Designing a minibinder against proteasome assembly chaperone 3

A phenylalanine, following two lysines in a surface loop, marks the site studied here on proteasome assembly chaperone 3 from Aculeata. Beside the loop lie strands bearing hydrophobic side chains, a second phenylalanine among them, interspersed with arginine and lysine.

Target sequence: MTERSCGIVTNGHHTDIVLRPYSNRTLLIVTHFKKFGTLLMINRESSVNGYSSDVFTIKTLFGSDNNDIHVAARYIAQELNIEKPLLLSIALKDYNVKTLKSIVATVNQIKSW

Starting binder, a helical protein of 74 residues: DEEDIPETIEAIIENLFIKAERKVGITPENLKALFRLLIKTLETSGILEEVKKIDIDRYEKLKELVKILKEMVQ

Every structure and binding outcome described here came from prediction, and nothing was measured.

In the starting model, binder helix 1 lay against target Lys34, Lys35, Phe36 and Phe62. The following loop and helix 2 met target Phe36, Arg20, Leu27 and Ile29, while helix 4 stretched from target Leu61 to Tyr22. Each mutant was made from, and compared with, the reference, meaning the best design up to that point.

The mutant I9L/K32E/D57E was predicted to bind more tightly than the starting design. None of these positions, in helices 1, 2 and 4 respectively, touched the target consistently before or after. Elsewhere, binder Glu10 reached target Phe62, and binder Glu21 settled against target Lys35 and hydrogen bonded to the backbone of Phe36, a residue that binder Phe17 left. The benefit may have been indirect, and cannot be assigned to one mutation. This mutant became the reference.

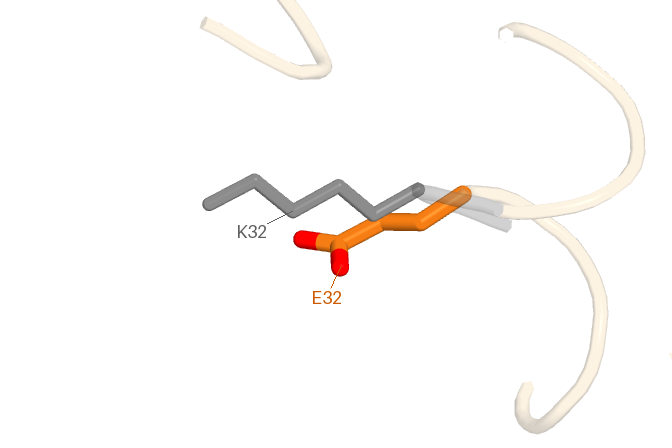
K32E, with no target residue near enough to draw; close-ups show old side chains in gray, new ones in orange and target residues in blue. The close-ups each come from a single predicted structure, whose polar contacts are dashed; some don't hold up in repeat predictions, and the text doesn't count them.

E21Q/L62G was predicted to destabilize the complex severely. In helix 1, glutamine lost the hydrogen bond that Glu21 had made to the target Phe36 backbone and lay against target Lys34 instead. A neutral amide is a weaker acceptor than a carboxylate and less attracted to lysines. In helix 4, glycine removed a leucine that had rested on target Phe62, and may also have loosened the helix. The reference was kept.

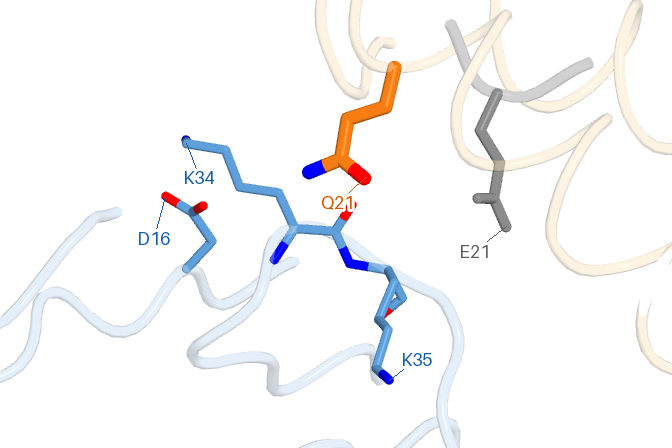
E21Q near target Asp16, Lys34 and Lys35, with the old binder superimposed on the new pose.

For I26F/M72K, the prediction was much weaker binding, and no reliable pose emerged. Binder Ile26, in the loop after helix 1, had fitted among target Ile29, Lys35 and Phe36, while binder Met72 in helix 4 had covered target Tyr22 and Leu87. A bulky ring at one site and a charge at the other could each disrupt such packing. Both were discarded.

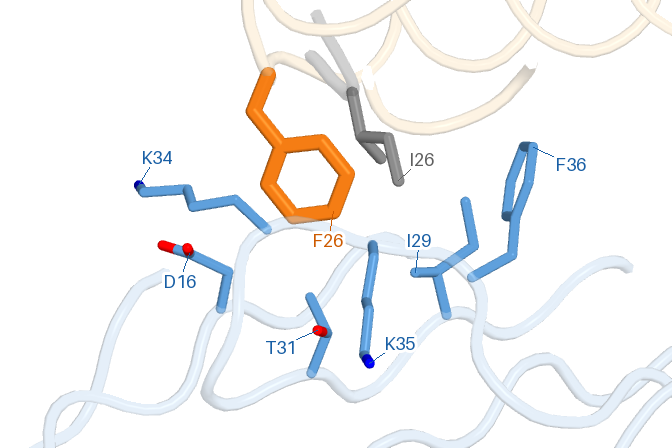
I26F superimposed on the reference pose, near target Ile29, Thr31, Lys34, Lys35 and Phe36.

F17M/I26Q/E71D was computed to be highly unfavorable. The polar Gln26 gave up the isoleucine's contacts and met only target Lys34, which suggests that position 26 needs a compact hydrophobic group. The other mutations preserved more: Met17 in helix 1 still touched target Phe62 and added Phe36, and Asp71 in helix 4 retained the salt bridge to target Arg25. None was adopted.

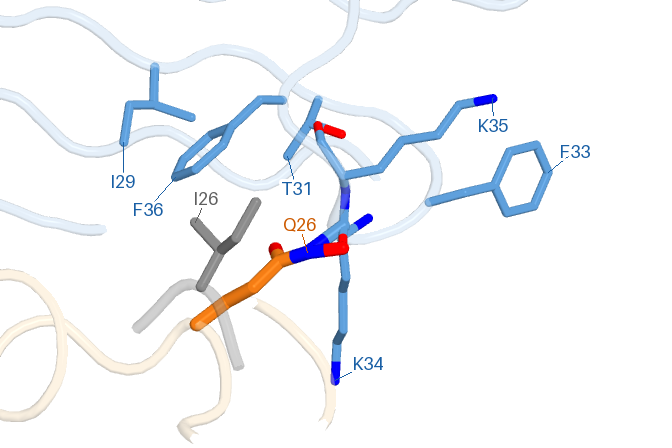
I26Q beside target Ile29, Thr31 and the loop from Phe33 to Phe36.

Mutant E10N/E21D was predicted to impair binding. Both helix 1 side chains became shorter. Asn10 only grazed target Phe62 and Gly63, and Asp21 brushed target Lys34 without reaching the Phe36 backbone. Aspartate keeps the charge of glutamate, so reach appeared to matter at position 21 as well. A new salt bridge between binder Glu14 and target Lys35 did not make up the difference, and the reference stood.

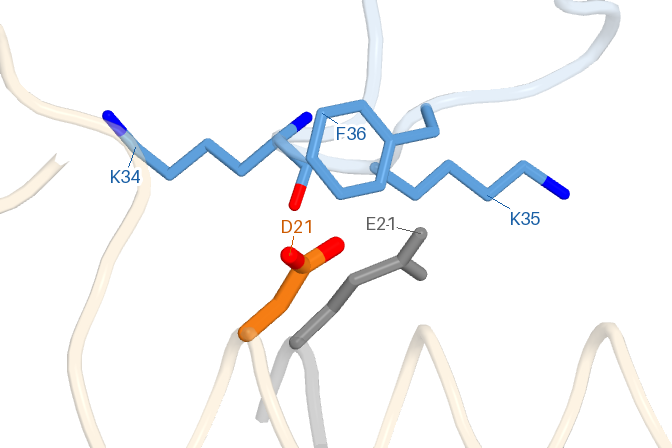
E21D beside target Lys34, Lys35 and Phe36.

With D1S/E10M, the complex was predicted to gain stability. Position 1, at the binder's N terminus, made no lasting target contact in either form. Met10 lay on target Phe62 as the glutamate had, but offered the ring a long nonpolar side chain with no charge to desolvate. That is a plausible source of the gain, although the serine was never tested separately. Both mutations were carried forward.

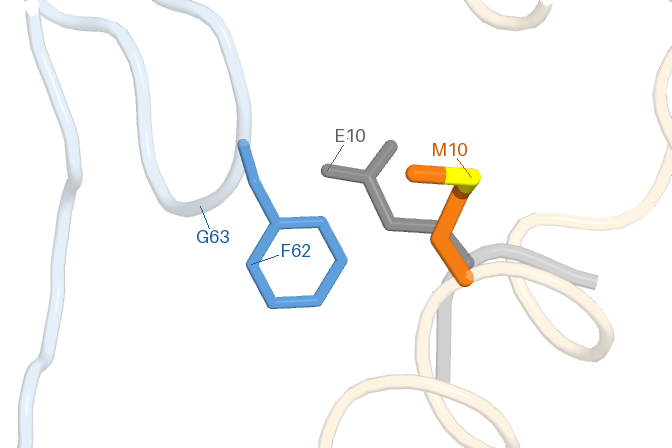
E10M next to target Phe62 and Gly63.

L16I/L34V/V51L was predicted to boost binding. Position 16 in helix 1 and position 51 in helix 3 stayed clear of the target, and Val34 in helix 2 contacted target Phe36 just as the leucine had. The contacts therefore do not explain the result, though these conservative exchanges may have adjusted the binder's own packing. The mutant became the new reference.

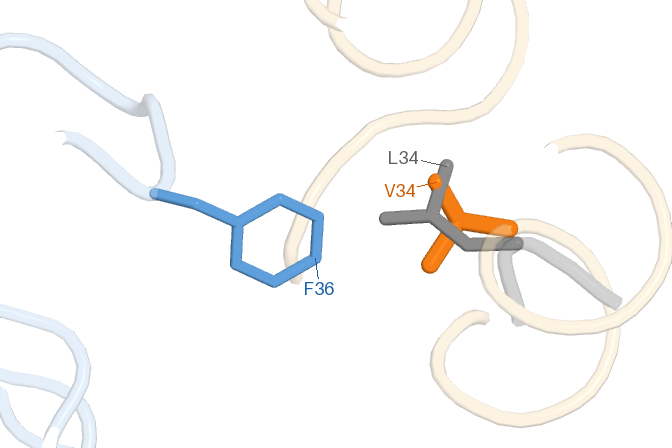
L34V beside target Phe36.

Weaker binding was predicted for I13M/E21Y/L31Y. Met13 in helix 1 stayed on target Phe62, but Tyr21 lost the glutamate's hold on the target loop. In helix 2, where Leu31 had rested on target Arg20 and Ile29, Tyr31 hydrogen bonded to target Glu3 and Arg20 and spread over Val18, Leu27 and Ile29. Meanwhile, the backbone hydrogen bond from binder Pro28 to target Arg20 disappeared, and binder Ile26 left target Ile29. The new interactions apparently did not repay the lost ones, so the reference was retained.

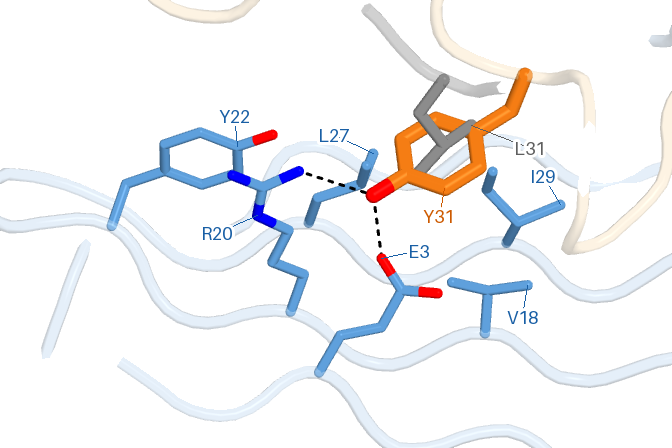
L31Y among target Glu3, Val18, Arg20, Tyr22, Leu27 and Ile29.

E21D/P28W/L38W was predicted to diminish binding sharply. Asp21 again fell short of the hydrogen bond to the target Phe36 backbone. Near the start of helix 2, Trp28 kept the backbone bond to target Arg20 but lost the proline's packing against target Glu3 and Val18. Further along that helix, Trp38 remained on target Phe36, while binder Ile26 slipped off target Ile29. The large rings may have been difficult to accommodate, and the mutant was set aside.

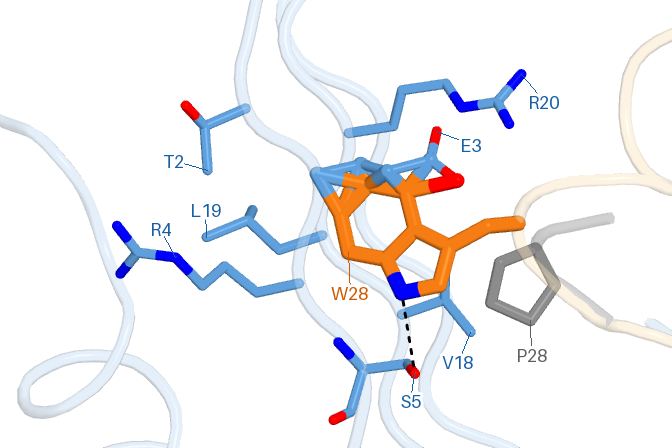
P28W near target residues Thr2 to Ser5 and Val18 to Arg20.

The combination I13E/F17M/L62H was computed to be strongly unfavorable. All three binder positions touched target Phe62 before and after, but the ring now faced a carboxylate and a polar imidazole where isoleucine and leucine had been. Binder Met10 also lost target Phe62, and binder Leu38 lost target Phe36. The likely lesson is that the chemistry around an aromatic ring matters even when contact persists. The reference was unchanged.

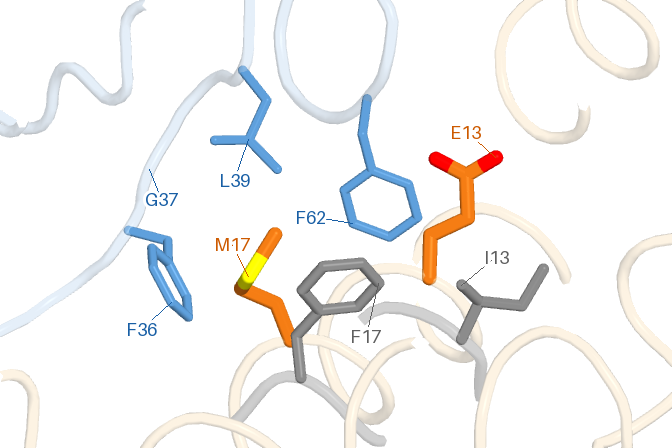
F17M and I13E near target Phe36, Gly37, Leu39 and Phe62.

E32G/L38E/E71S was predicted to impair binding greatly and gave no dependable pose. Binder Glu32 had only skimmed target Arg20, but glycine could weaken helix 2. L38E put a charge where leucine had met target Phe36, and E71S removed the acidic partner of target Arg25. Any of these could have contributed, and none was kept.

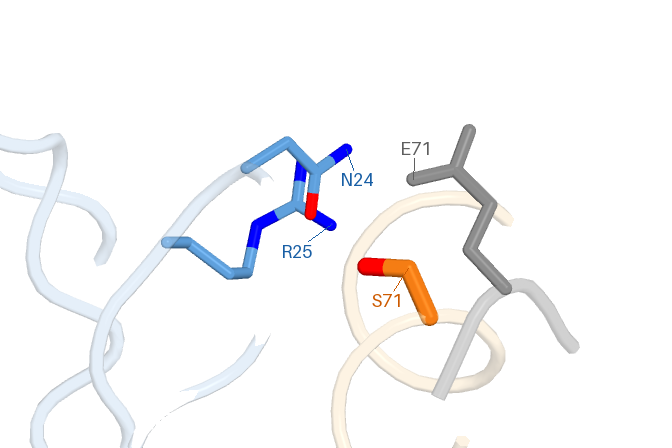
E71S superimposed on the reference pose, near target Asn24 and Arg25.

A large loss of complex stability was predicted for F35L/L38Y, both in helix 2. Leu35 still met target Phe36 but no longer reached Leu27 as the phenylalanine had. Tyr38 touched target Leu39 in addition to Phe36. Nearby, binder Pro28 lost target Val18 and its bond to Arg20, and binder Leu31 moved off target Ile29. Redistributing bulk along the helix seems to have disturbed its seating, and the mutant was dropped.

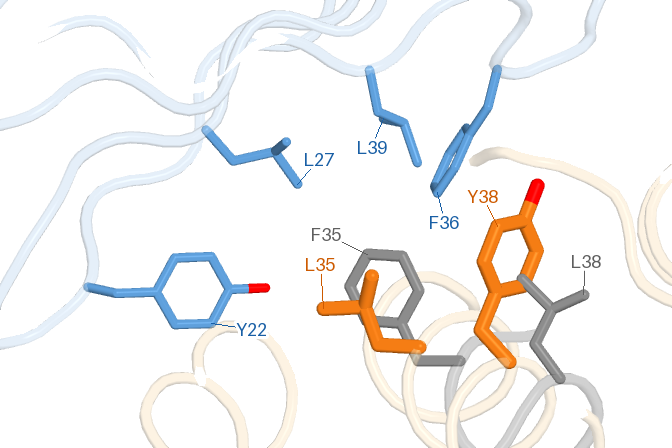
F35L and L38Y near target Tyr22, Leu27, Phe36 and Leu39.

L31I/I68S was predicted to bind far more weakly. Ile31, branched closer to the backbone than leucine, kept target Ile29 but lost Arg20. In helix 4, Ile68 had packed against target Arg25 and Met41, whereas Ser68 offered only a hydrogen bond to the arginine. An exposed hydrogen bond competes with water and was probably a poor exchange for nonpolar burial. Neither mutation was taken forward.

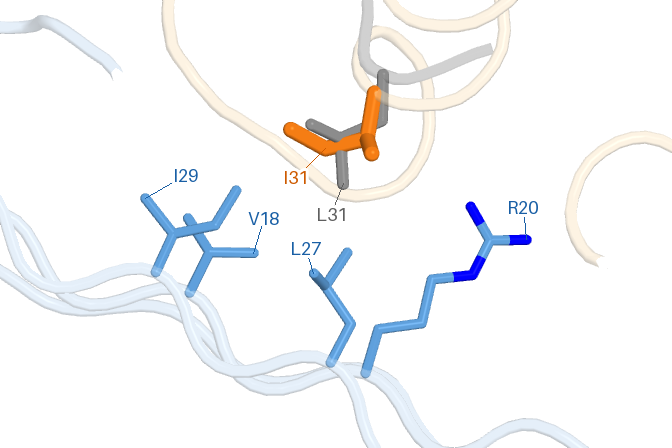
L31I among target Val18, Arg20, Leu27 and Ile29.

The helix 2 mutant L31P/E32Q/F35M was predicted to destabilize the complex markedly. Met35 preserved the contacts with target Leu27 and Phe36, and Gln32 gained a hydrogen bond to target Arg20. However, Pro31 retained only target Ile29, and the backbone of binder Pro28 lost its bond to that arginine. Proline lacks an amide hydrogen and may have distorted this end of the helix. The reference remained in place.

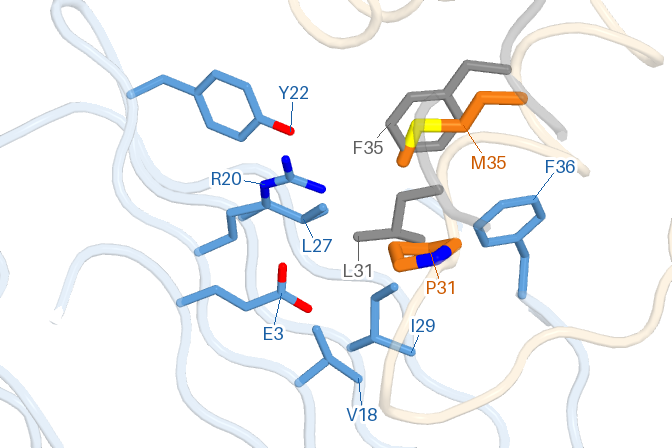
L31P and F35M near target Val18, Arg20, Tyr22, Leu27, Ile29 and Phe36.

For L62N/M72L, both in helix 4, binding was predicted to diminish steeply, and the binder could not be placed with confidence. Asparagine, like glycine and histidine before it, removed a nonpolar partner of target Phe62. Leucine at 72 remained hydrophobic but might lack methionine's reach toward target Tyr22 and Leu87. Their effects could not be separated, and both were rejected.

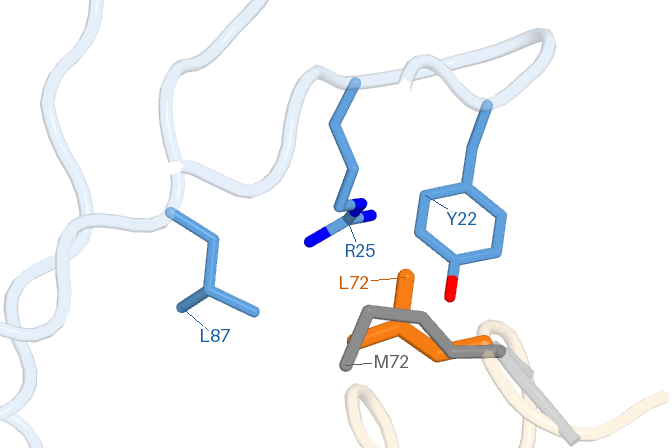
M72L near target Tyr22, Arg25 and Leu87.

K61R/E64D/L65E was computed to be very unfavorable, leaving the pose uncertain. In the reference, all three helix 4 residues had touched target Leu61, with Glu64 also forming a salt bridge to target Lys59 and Leu65 contacting target Leu39. Introducing a charge against two target leucines was the most obvious liability, though the shorter acid and the arginine may also have mattered. The reference was kept.

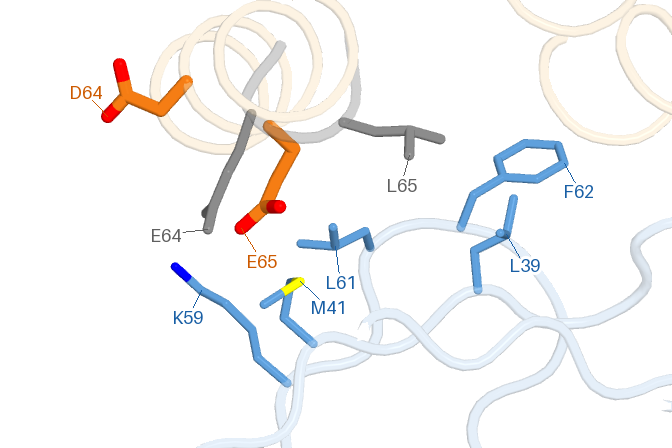
L65E and E64D superimposed on the reference pose, near target Leu39, Met41, Lys59, Leu61 and Phe62.

F17H/L31K/L38V was predicted to weaken binding drastically, with no trustworthy pose. Histidine made the helix 1 partner of target Phe62 more polar, lysine brought a positive charge to a position beside target Arg20, and valine shortened a side chain that had reached target Phe36. Each plausibly eroded the hydrophobic interface, and none was retained.

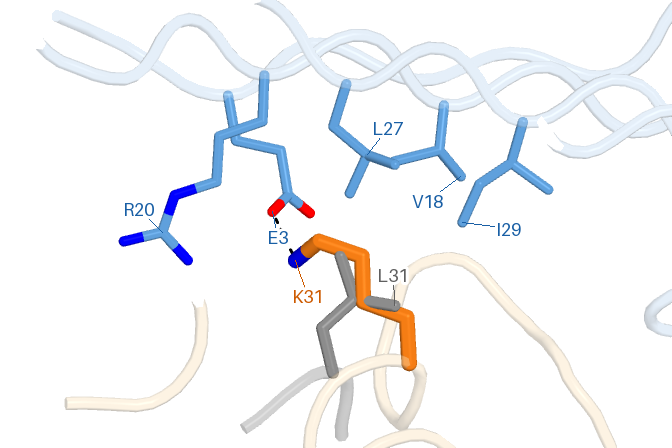
L31K near target Glu3, Val18, Arg20, Leu27 and Ile29.

The best design overall was therefore the reference established by L16I/L34V/V51L, which also carried I9L/K32E/D57E and D1S/E10M. It had a confidently modelled interface and was predicted to bind much more tightly than the starting design.

Final sequence: SEEDIPETLMAIIENIFIKAERKVGITPENLEAVFRLLIKTLETSGILEELKKIDIERYEKLKELVKILKEMVQ

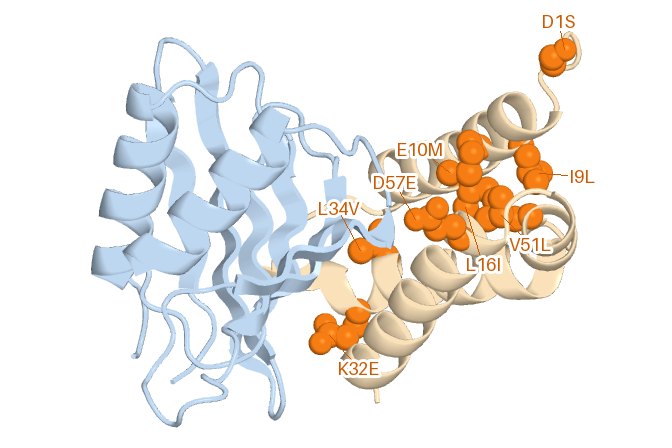
The final complex, with the target in pale blue, the binder in pale orange and side chains that differ from the start as orange spheres.

Because mutations always came in groups, the preferences of single positions remain inferences. The predictions favored hydrophobic cover for both target phenylalanines: binder Met10, Ile13, Phe17 and Leu62 around Phe62, and binder Ile26, Val34, Phe35 and Leu38 around Phe36. They also favored Pro28 and Leu31 against target Val18, Arg20 and Ile29, and Leu65, Ile68 and Met72 along target Leu61, Leu39, Met41, Tyr22 and Leu87.

Among polar groups, the predictions favored a full-length glutamate at binder position 21 for the target Phe36 backbone, acids at 64 and 71 for target Lys59 and Arg25, and a backbone at 28 placed to bond with target Arg20. They argued against polar or charged replacements at the hydrophobic positions, larger rings at 26, 28, 31 and 38, and glycine or proline within the binding helices. Predicted gains came with conservative or peripheral changes that left this interface largely intact.